# Mutational analysis of a minibinder against a phage KTSC domain protein

The target is a KTSC domain containing protein from an uncultured Caudovirales phage.

Target sequence: MTELIAKPIVKNKMWIVESEGTKVGNIMSVDEGGVVYLHDDQRETFPTIKILQKKYNIEFVKAEKPKKEKLDTYEVYGFPTNSAPQNQVLDVQRYLPIYTKGSKSKSFFCAGYYIIKFSSTWVRAYCPKLITLNRYEYQGPFKTQERMVEAMREANGQ

The site has two main patches. Target strand residues I9, V10, M14, I16 and M28 form a hydrophobic surface, bordered by K23 and R43, that faces the binder's second and third helices. The first helix lies against target F118, R124, K129, R135 and Y136.

Starting binder, 66 residues: GESLEEELQKIFDAAFNEYENNEYVFDEKILEKVFKRIKKVLKKFGEPNGFEFYFYKFLDFLFYDQ

Structure prediction before any mutation:
């Protein structure tokens, strides 16, 4: 029997439910004053959050600010990152400084600053996922935020 | 191609980019913005009852798909 913890996402409206650090569901308030609990492909409705809490013995915790640790400066091929890089590789065809955040991770990130066009305008990006750069038009890598902002203003016609 | 899944993917990708730009700081305003965008897209495609499922998948994408 695993203890369940509900972490608030939107105050009094949305929670993630975890079991030992793994997401097992979520809880949402509905306009009619009840709540919906989604878990294991099941959708359950409760008149109050208290009834849901009692049924599953869920511990509701307060939202905590993420702890920001002082980070050492990290770089991948001269481009900054916000995390300790692993599996570093330079994609020479696209000139992308690629890394992962864990040795076994299959999620690739690109070091540096970028601008990306998700729809009609160019927006800032820092250390985006490689797959995002595969899906959308982008410019970069830039080594500094200032170069990125300059590129963004030019691309948006300012 | 404007499939439902393609439009939702754009919402997810843009939201994750904002999350990364804020140094992975949990930002309820980003989540509320995503909430509204998902509801709008689902209404556009005639699937308003799908919100909870797709928001669940967005939470996986944001917090656990790394």
């Amino acid at each position: 029997m695993t203890e369940l913890i509900a972490k608030p996402i939107v105050k009094n409206k949305m929670w993630i439910v975890e079991s030992e650090g793994t997401k097992v569901g979520n809880i949402m308030s509905v306009d009619e004053g009840g709540v919906v609990y989604l878990h294991d492909d099941q959708r359950e409705t409760f008149p109050t959050i208290k009834i849901l809490q009692k049924k599953y013995n869920i511990e509701f915790v307060k939202a905590e600010k993420p702890k920001k640790e002082k980070l050492d400066t990290y770089e991948v091929y001269g481009f900054p990152t916000n995390s300790a890089p692993q599996n570093q590789v330079l994609d020479v065809q696209r000139y992308l400084p690629i890394y992962t955040k864990g040795s076994k991770s299959k999620s690739f990130f690109c070091a540096g600053y970028y601008i990306i066009k998700f729809s009609s305008t160019w927006v800032r990006a820092y250390c985006p996922k490689l797959i995002t750069l595969n899906r959308y038009e982008y410019q970069g890598p830039f080594k500094t935020q200032e170069r990125m902002v300059e590129a963004m203003r030019e691309a948006n016609g300012q | 191609g404007e499939s439902l899944e393609e439009e939702l993917q754009k919402i997810f990708d843009a939201a994750f980019n904002e999350y990364e730009n804020n140094e992975y700081v949990f930002d309820e305003k980003i989540l509320e913005k995503v909430f509204k965008r998902i509801k709008k897209v689902l209404k556009k495609f005639g699937e308003p009852n799908g919100f909870e499922f797709y928001f669940y998948k967005f939470l996986d994408f944001l917090f656990y798909d790394q």

All structures and outcomes are computed rather than measured, with mutational effects inferred from predicted interfaces. Each variant is compared with the parent, the best design so far. Mutated residues belong to the binder, and their contact partners to the target.

## 1. F16->Y

In helix 1, F16 rests against target F109 and K129. F16->Y is predicted to make the binder neither tighter nor looser, and is not kept. Tyrosine retains only the K129 contact, and its hydroxyl apparently adds nothing here.

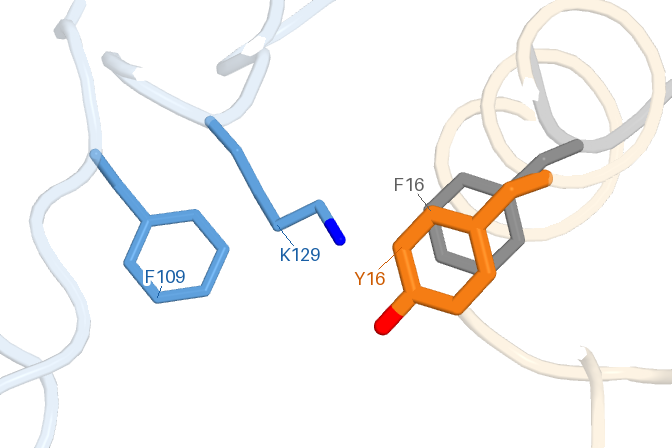
F16->Y beside target F109 and K129, with the old side chain gray, the new one orange and target residues blue. Dashes in these pictures mark polar contacts in a single prediction; the text goes by what most predictions agree on, which may be fewer bonds.

## 2. E52->S, F53->W

In helix 3, E52 touches target M28 and L38 and forms a salt bridge with R43, while F53 grazes L38. The pair leaves predicted affinity as is and is dropped. Serine only brushes R43 and tryptophan finds no steady partner, suggesting that the salt bridge is dispensable.

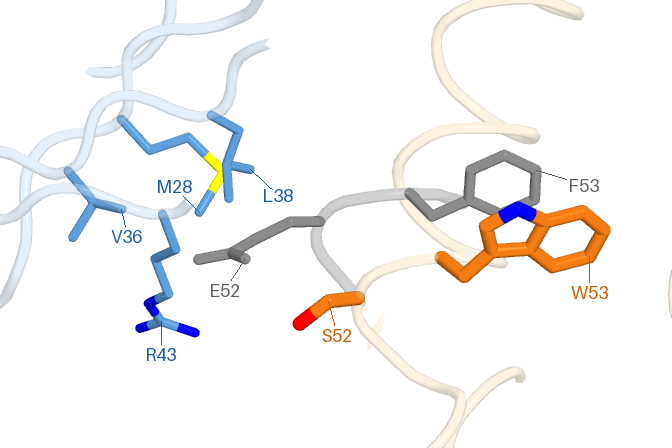
E52->S and F53->W with target M28, V36, L38 and R43.

## 3. K10->E, Y56->S

K10 in helix 1 leans on target Y136, and Y56 in helix 3 covers K23, G25 and N26. The modelled variant is seemingly a stronger binder and becomes the parent. E10 adds contact with F118 and hydrogen bonds to S119, while S56 bonds to K23 and N26. Better polar pairing at either position could be responsible.

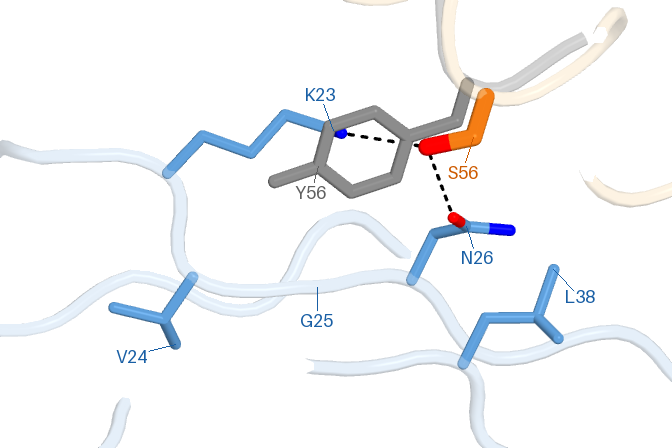
Y56->S with target K23, G25 and N26.

## 4. N17->T

N17 in helix 1 contacts target F118 and A125 and hydrogen bonds to the R124 backbone. N17->T is expected to bind about as tightly as the parent, which stays. Threonine keeps the packing without the bond, so that bond may matter little.

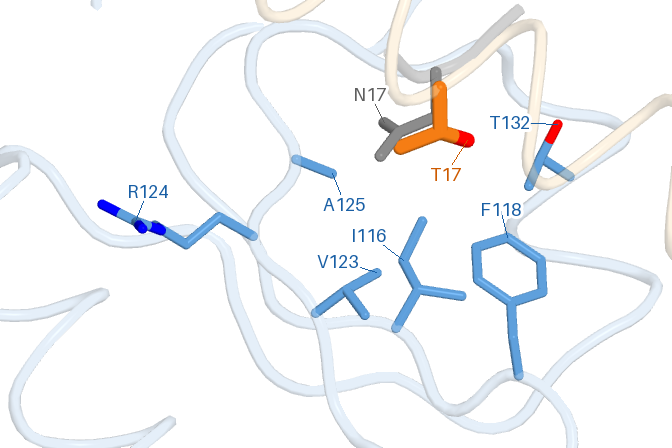
N17->T with target F118, R124 and A125.

## 5. F26->M

F26, in the loop after helix 1, sits on target I9. The mutation improves predicted affinity and is carried forward. Methionine also sits on I9, and some contacts elsewhere disappear, so the contacts do not explain the gain.

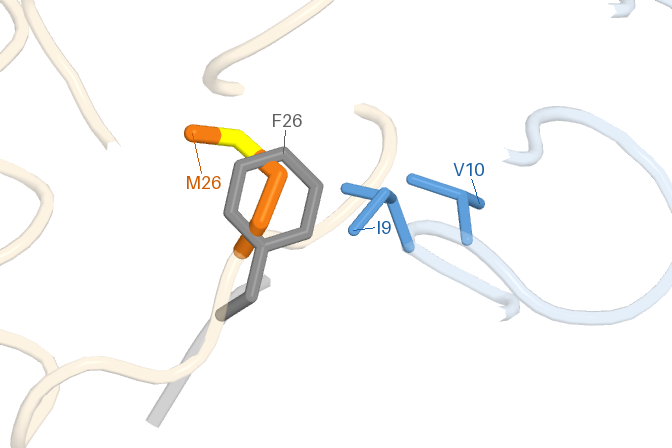
F26->M beside target I9 and V10.

## 6. Q9->W, E10->N, D27->L, Q66->L

In helix 1, Q9 contacts target R135 and Y136, and E10 bonds to S119. Loop residue D27 skims V10, and terminal Q66 skims S107 and K129. In the model this variant is a far weaker binder, and it is discarded. No reliable pose emerges, leaving the cause unclear, though disturbing helix 1 is a plausible one.

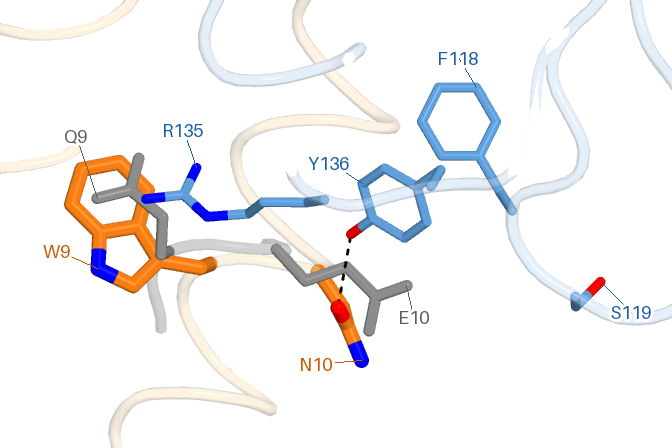
Q9->W and E10->N with target F118, S119, R135 and Y136.

## 7. A14->I, N17->V, F63->L

A14 and N17 in helix 1 meet target F118, with N17 also bonding to R124. F63 in helix 3 covers I9 and I16. The mutations are predicted to make a looser binder and are rejected. I14 and V17 still meet F118, but the R124 bond goes and L63 scarcely reaches I16. Since variant 4 tolerates losing that bond, reduced hydrophobic coverage at position 63 is the likelier cause.

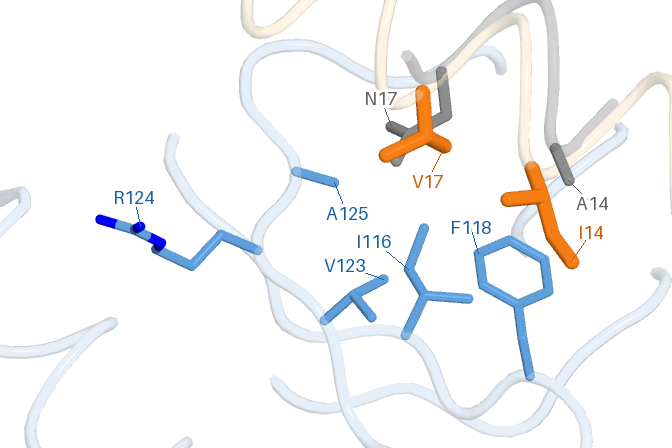
A14->I and N17->V with target F118, R124 and A125.

## 8. E10->D, L59->M, F63->W

E10 bonds to target S119. In helix 3, L59 nestles among M14, I16, K23 and N26, and F63 covers I9 and I16. The combination sharply weakens computed affinity, so the parent stands. The shorter D10 bonds to Y136 instead of S119, M59 trades M14 and K23 for I9, and W63 leaves I9 for E18 and K23. Both lost reach and rearranged packing may contribute.

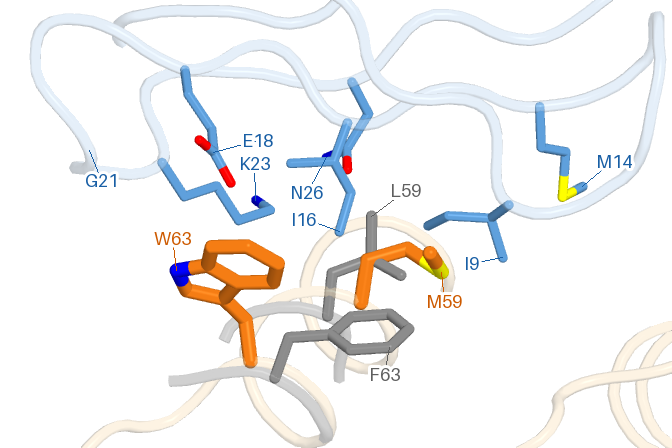
L59->M and F63->W with target I9, M14, I16, E18, K23 and N26.

## 9. F61->Y, Q66->N

F61 in helix 3 lightly touches target K129, and Q66 brushes S107 and K129. Modelled in complex, the variant seems no different as a binder and is not retained. Y61 only grazes K129, T132 and R135, and N66 has no lasting partner, consistent with little change.

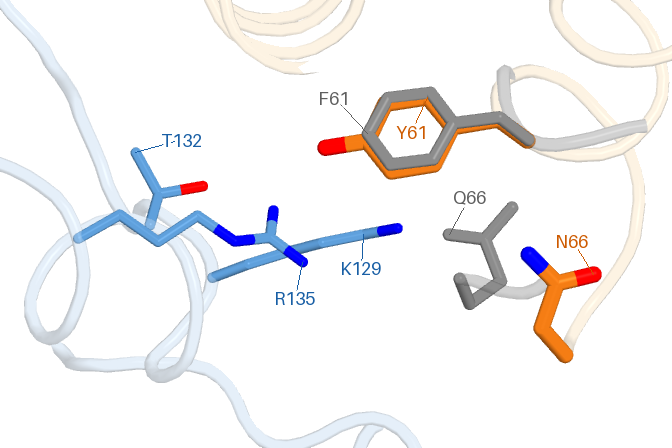
F61->Y and Q66->N near target K129, T132 and R135, with the old binder overlaid on the new pose.

## 10. F55->L, F61->R, F63->L, Q66->R

In helix 3, F55 rests on target M14 and F63 on I9 and I16, while F61 and Q66 skim K129. These mutations are expected to make a much looser binder and are dropped. L55 reaches M14 and M28, L63 loses I9, R66 finds no steady partner, and R61 lies near target R135. Charge repulsion and thinner packing are plausible causes.

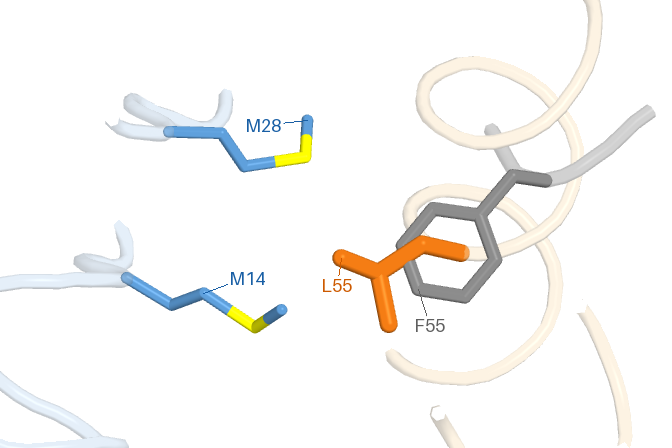
F55->L beside target M14 and M28.

## 11. A14->I, E20->Q, L31->V, F53->L

A14 contacts target F118, and L31 in helix 2 contacts M14. E20 in helix 1 brushes F109, C127 and P128, and F53 brushes D41. The set leaves predicted affinity about level and is not kept. I14 stays on F118, Q20 bonds to the C127 backbone, V31 touches V10 and M14, and L53 disengages. These positions seem tolerant, although effects could cancel.

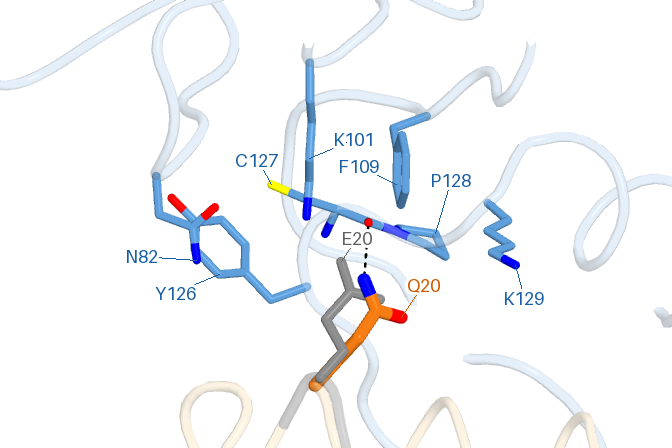
E20->Q with target F109, C127 and P128.

## 12. D13->Y, E23->M, Q66->M

D13 in helix 1 lies against target F118, bonds to Y136 and forms a salt bridge with R135. Loop residue E23 pairs with K68, and Q66 grazes S107 and K129. The modelled variant appears far weaker as a binder and is discarded. It cannot be placed with confidence, but removing acidic partners of basic target residues is a reasonable explanation.

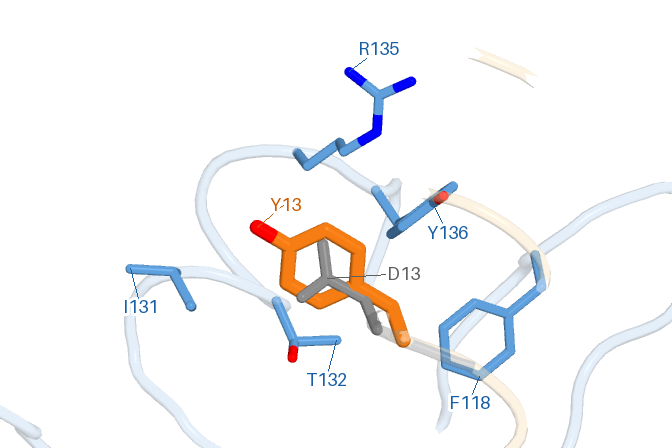
D13->Y with target F118, T132, R135 and Y136.

## 13. E10->F, L59->I

E10 bonds to target S119, and L59 contacts M14, I16, K23 and N26. The pair is predicted to loosen binding greatly and is rejected. F10 lies on F118 and Y136 without bonding to S119, while the beta-branched I59 loses M14 and N26. Either loss could matter, and variant 8 also alters both positions.

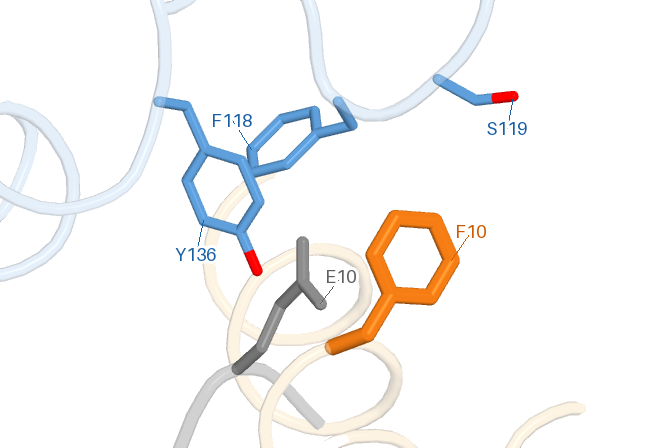
E10->F with target F118, S119 and Y136.

## 14. A14->I, F16->Y, E20->S, Q66->N

A14 touches target F118 and F16 touches K129, while E20 skims the region around C127 and Q66 skims S107 and K129. Together the mutations improve computed affinity, and all enter the parent. I14 and Y16 keep the same partners, and S20 has no steady one. The backbones of binder N66 and D65 now bond to target S105 and K129, respectively. A better seated tail may help, but no single mutation can be credited.

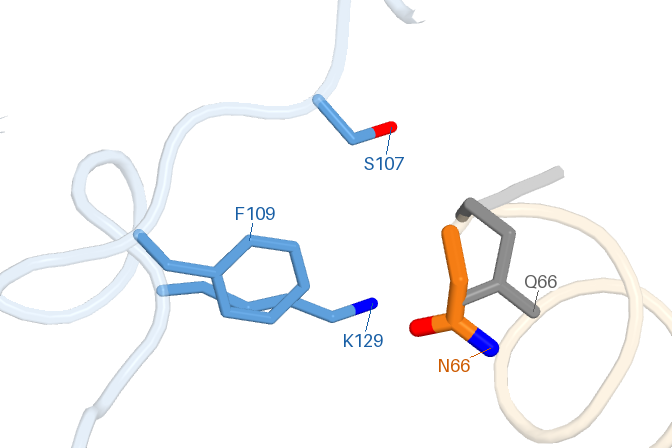
Q66->N with target S107, F109 and K129.

## 15. N17->T, Y24->L, F61->Y

N17 contacts target F118 and R124, loop residue Y24 grazes N82, K101 and C127, and F61 grazes K129. In the modelled complex the variant is seemingly a stronger binder, and it becomes the parent. T17 meets F118 and A125, and L24 meets N82. Y61 lies against K129 and I131, bonding to R135 and, through its backbone, to K129. N17->T and F61->Y bring no gain in variants 4 and 9, so context or L24 probably matters.

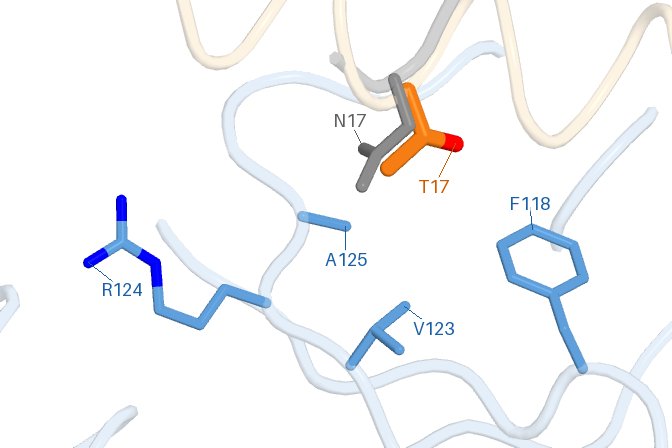
N17->T with target F118, V123, R124 and A125.

## 16. Y61->V

Y61 spans target K129, I131 and R135. Y61->V is predicted to make the binder looser, so tyrosine stays. Valine preserves the backbone bond to K129 but loses the packing and the R135 bond. This isolated change suggests that the tyrosine side chain contributes in this parent.

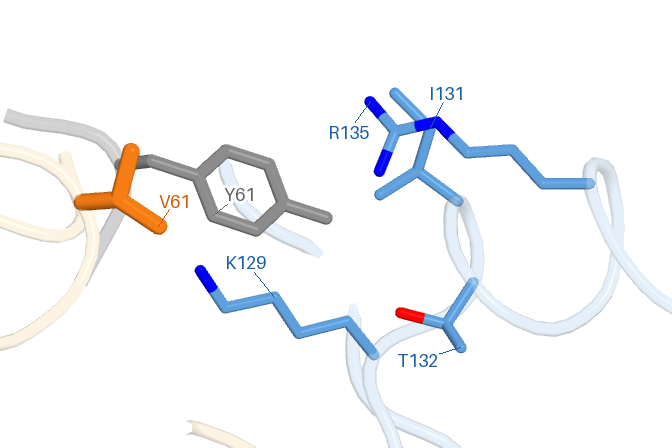
Y61->V with target K129, I131, T132 and R135.

## 17. M26->F, F63->L

M26 contacts target I9 and V10, and F63 contacts I9 and I16. The pair weakens predicted affinity and is dropped. F26 keeps only I9, and L63 hardly reaches I16. Poorer coverage of the hydrophobic strands is a likely reason, in line with the other variants carrying F63->L.

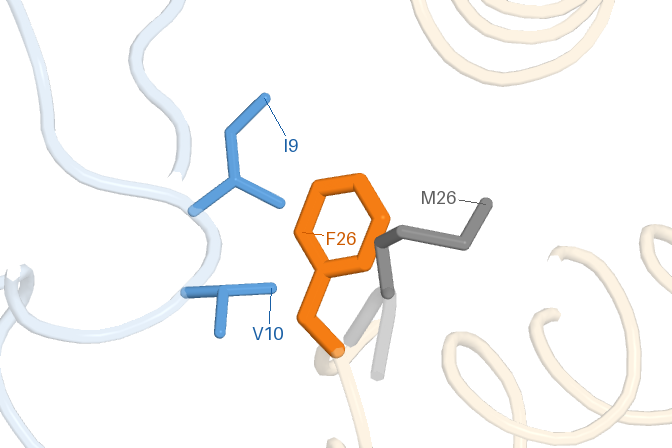
M26->F beside target I9 and V10.

## 18. I14->M, E23->G, L24->G, N66->Q

I14 rests on target F118, E23 brushes K70 and N82, L24 contacts N82, and N66 bonds to S107 and K129. As modelled, the variant seems a weaker binder and is not kept. Methionine retains F118, but the glycines make no steady contact and Q66 merely skims S107. A more flexible loop and lost tail bonds may both contribute.

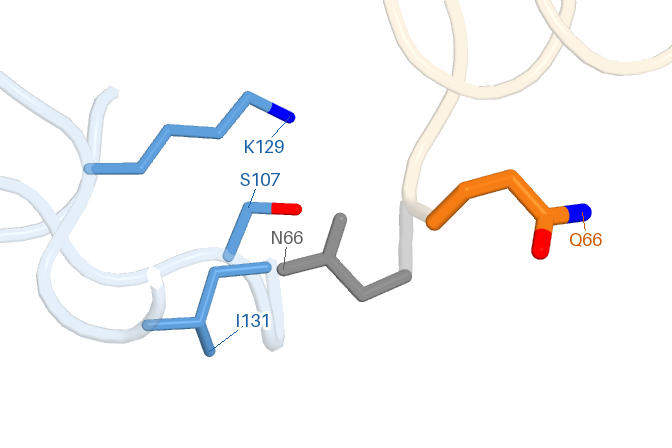
N66->Q with target S107, K129 and I131.

## Final design and target preferences

The best design is variant 15, predicted to bind far better than the start and with a confidently modelled interface. It carries K10->E, A14->I, F16->Y, N17->T, E20->S, Y24->L, F26->M, Y56->S, F61->Y and Q66->N.

Final sequence: GESLEEELQEIFDIAYTEYSNNELVMDEKILEKVFKRIKKVLKKFGEPNGFEFYFSKFLDYLFYDN

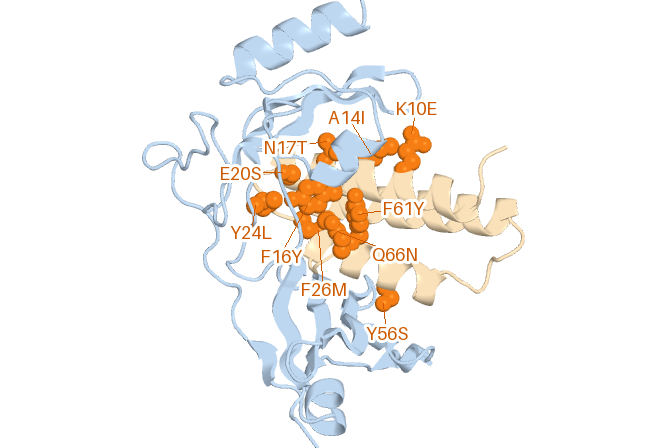
The final complex, with the target pale blue, the binder pale orange and side chains that differ from the start as orange spheres.

On binder helix 1, the predictions favor acidic residues of suitable reach: glutamate at 10 for target S119, and aspartate at 13 for target R135 and Y136. Nearby, binder I14 and T17 cover target F118. Against the target's hydrophobic strands, they favor methionine at binder position 26, leucine at 59 and phenylalanine at 63. Tyrosine at 61 suits target K129, I131 and R135, and a polar tail suits the target loop around S105 and S107. Single mutations support binder M26 and Y61, while the other preferences rest on combined changes and modelled contacts.

Binder positions 52 and 53 appear permissive. The predictions disfavor variants that replace binder E10 or D13, reshape L59 or F63, shrink Y61, put glycines at 23 and 24, or bring positive charge near target R135.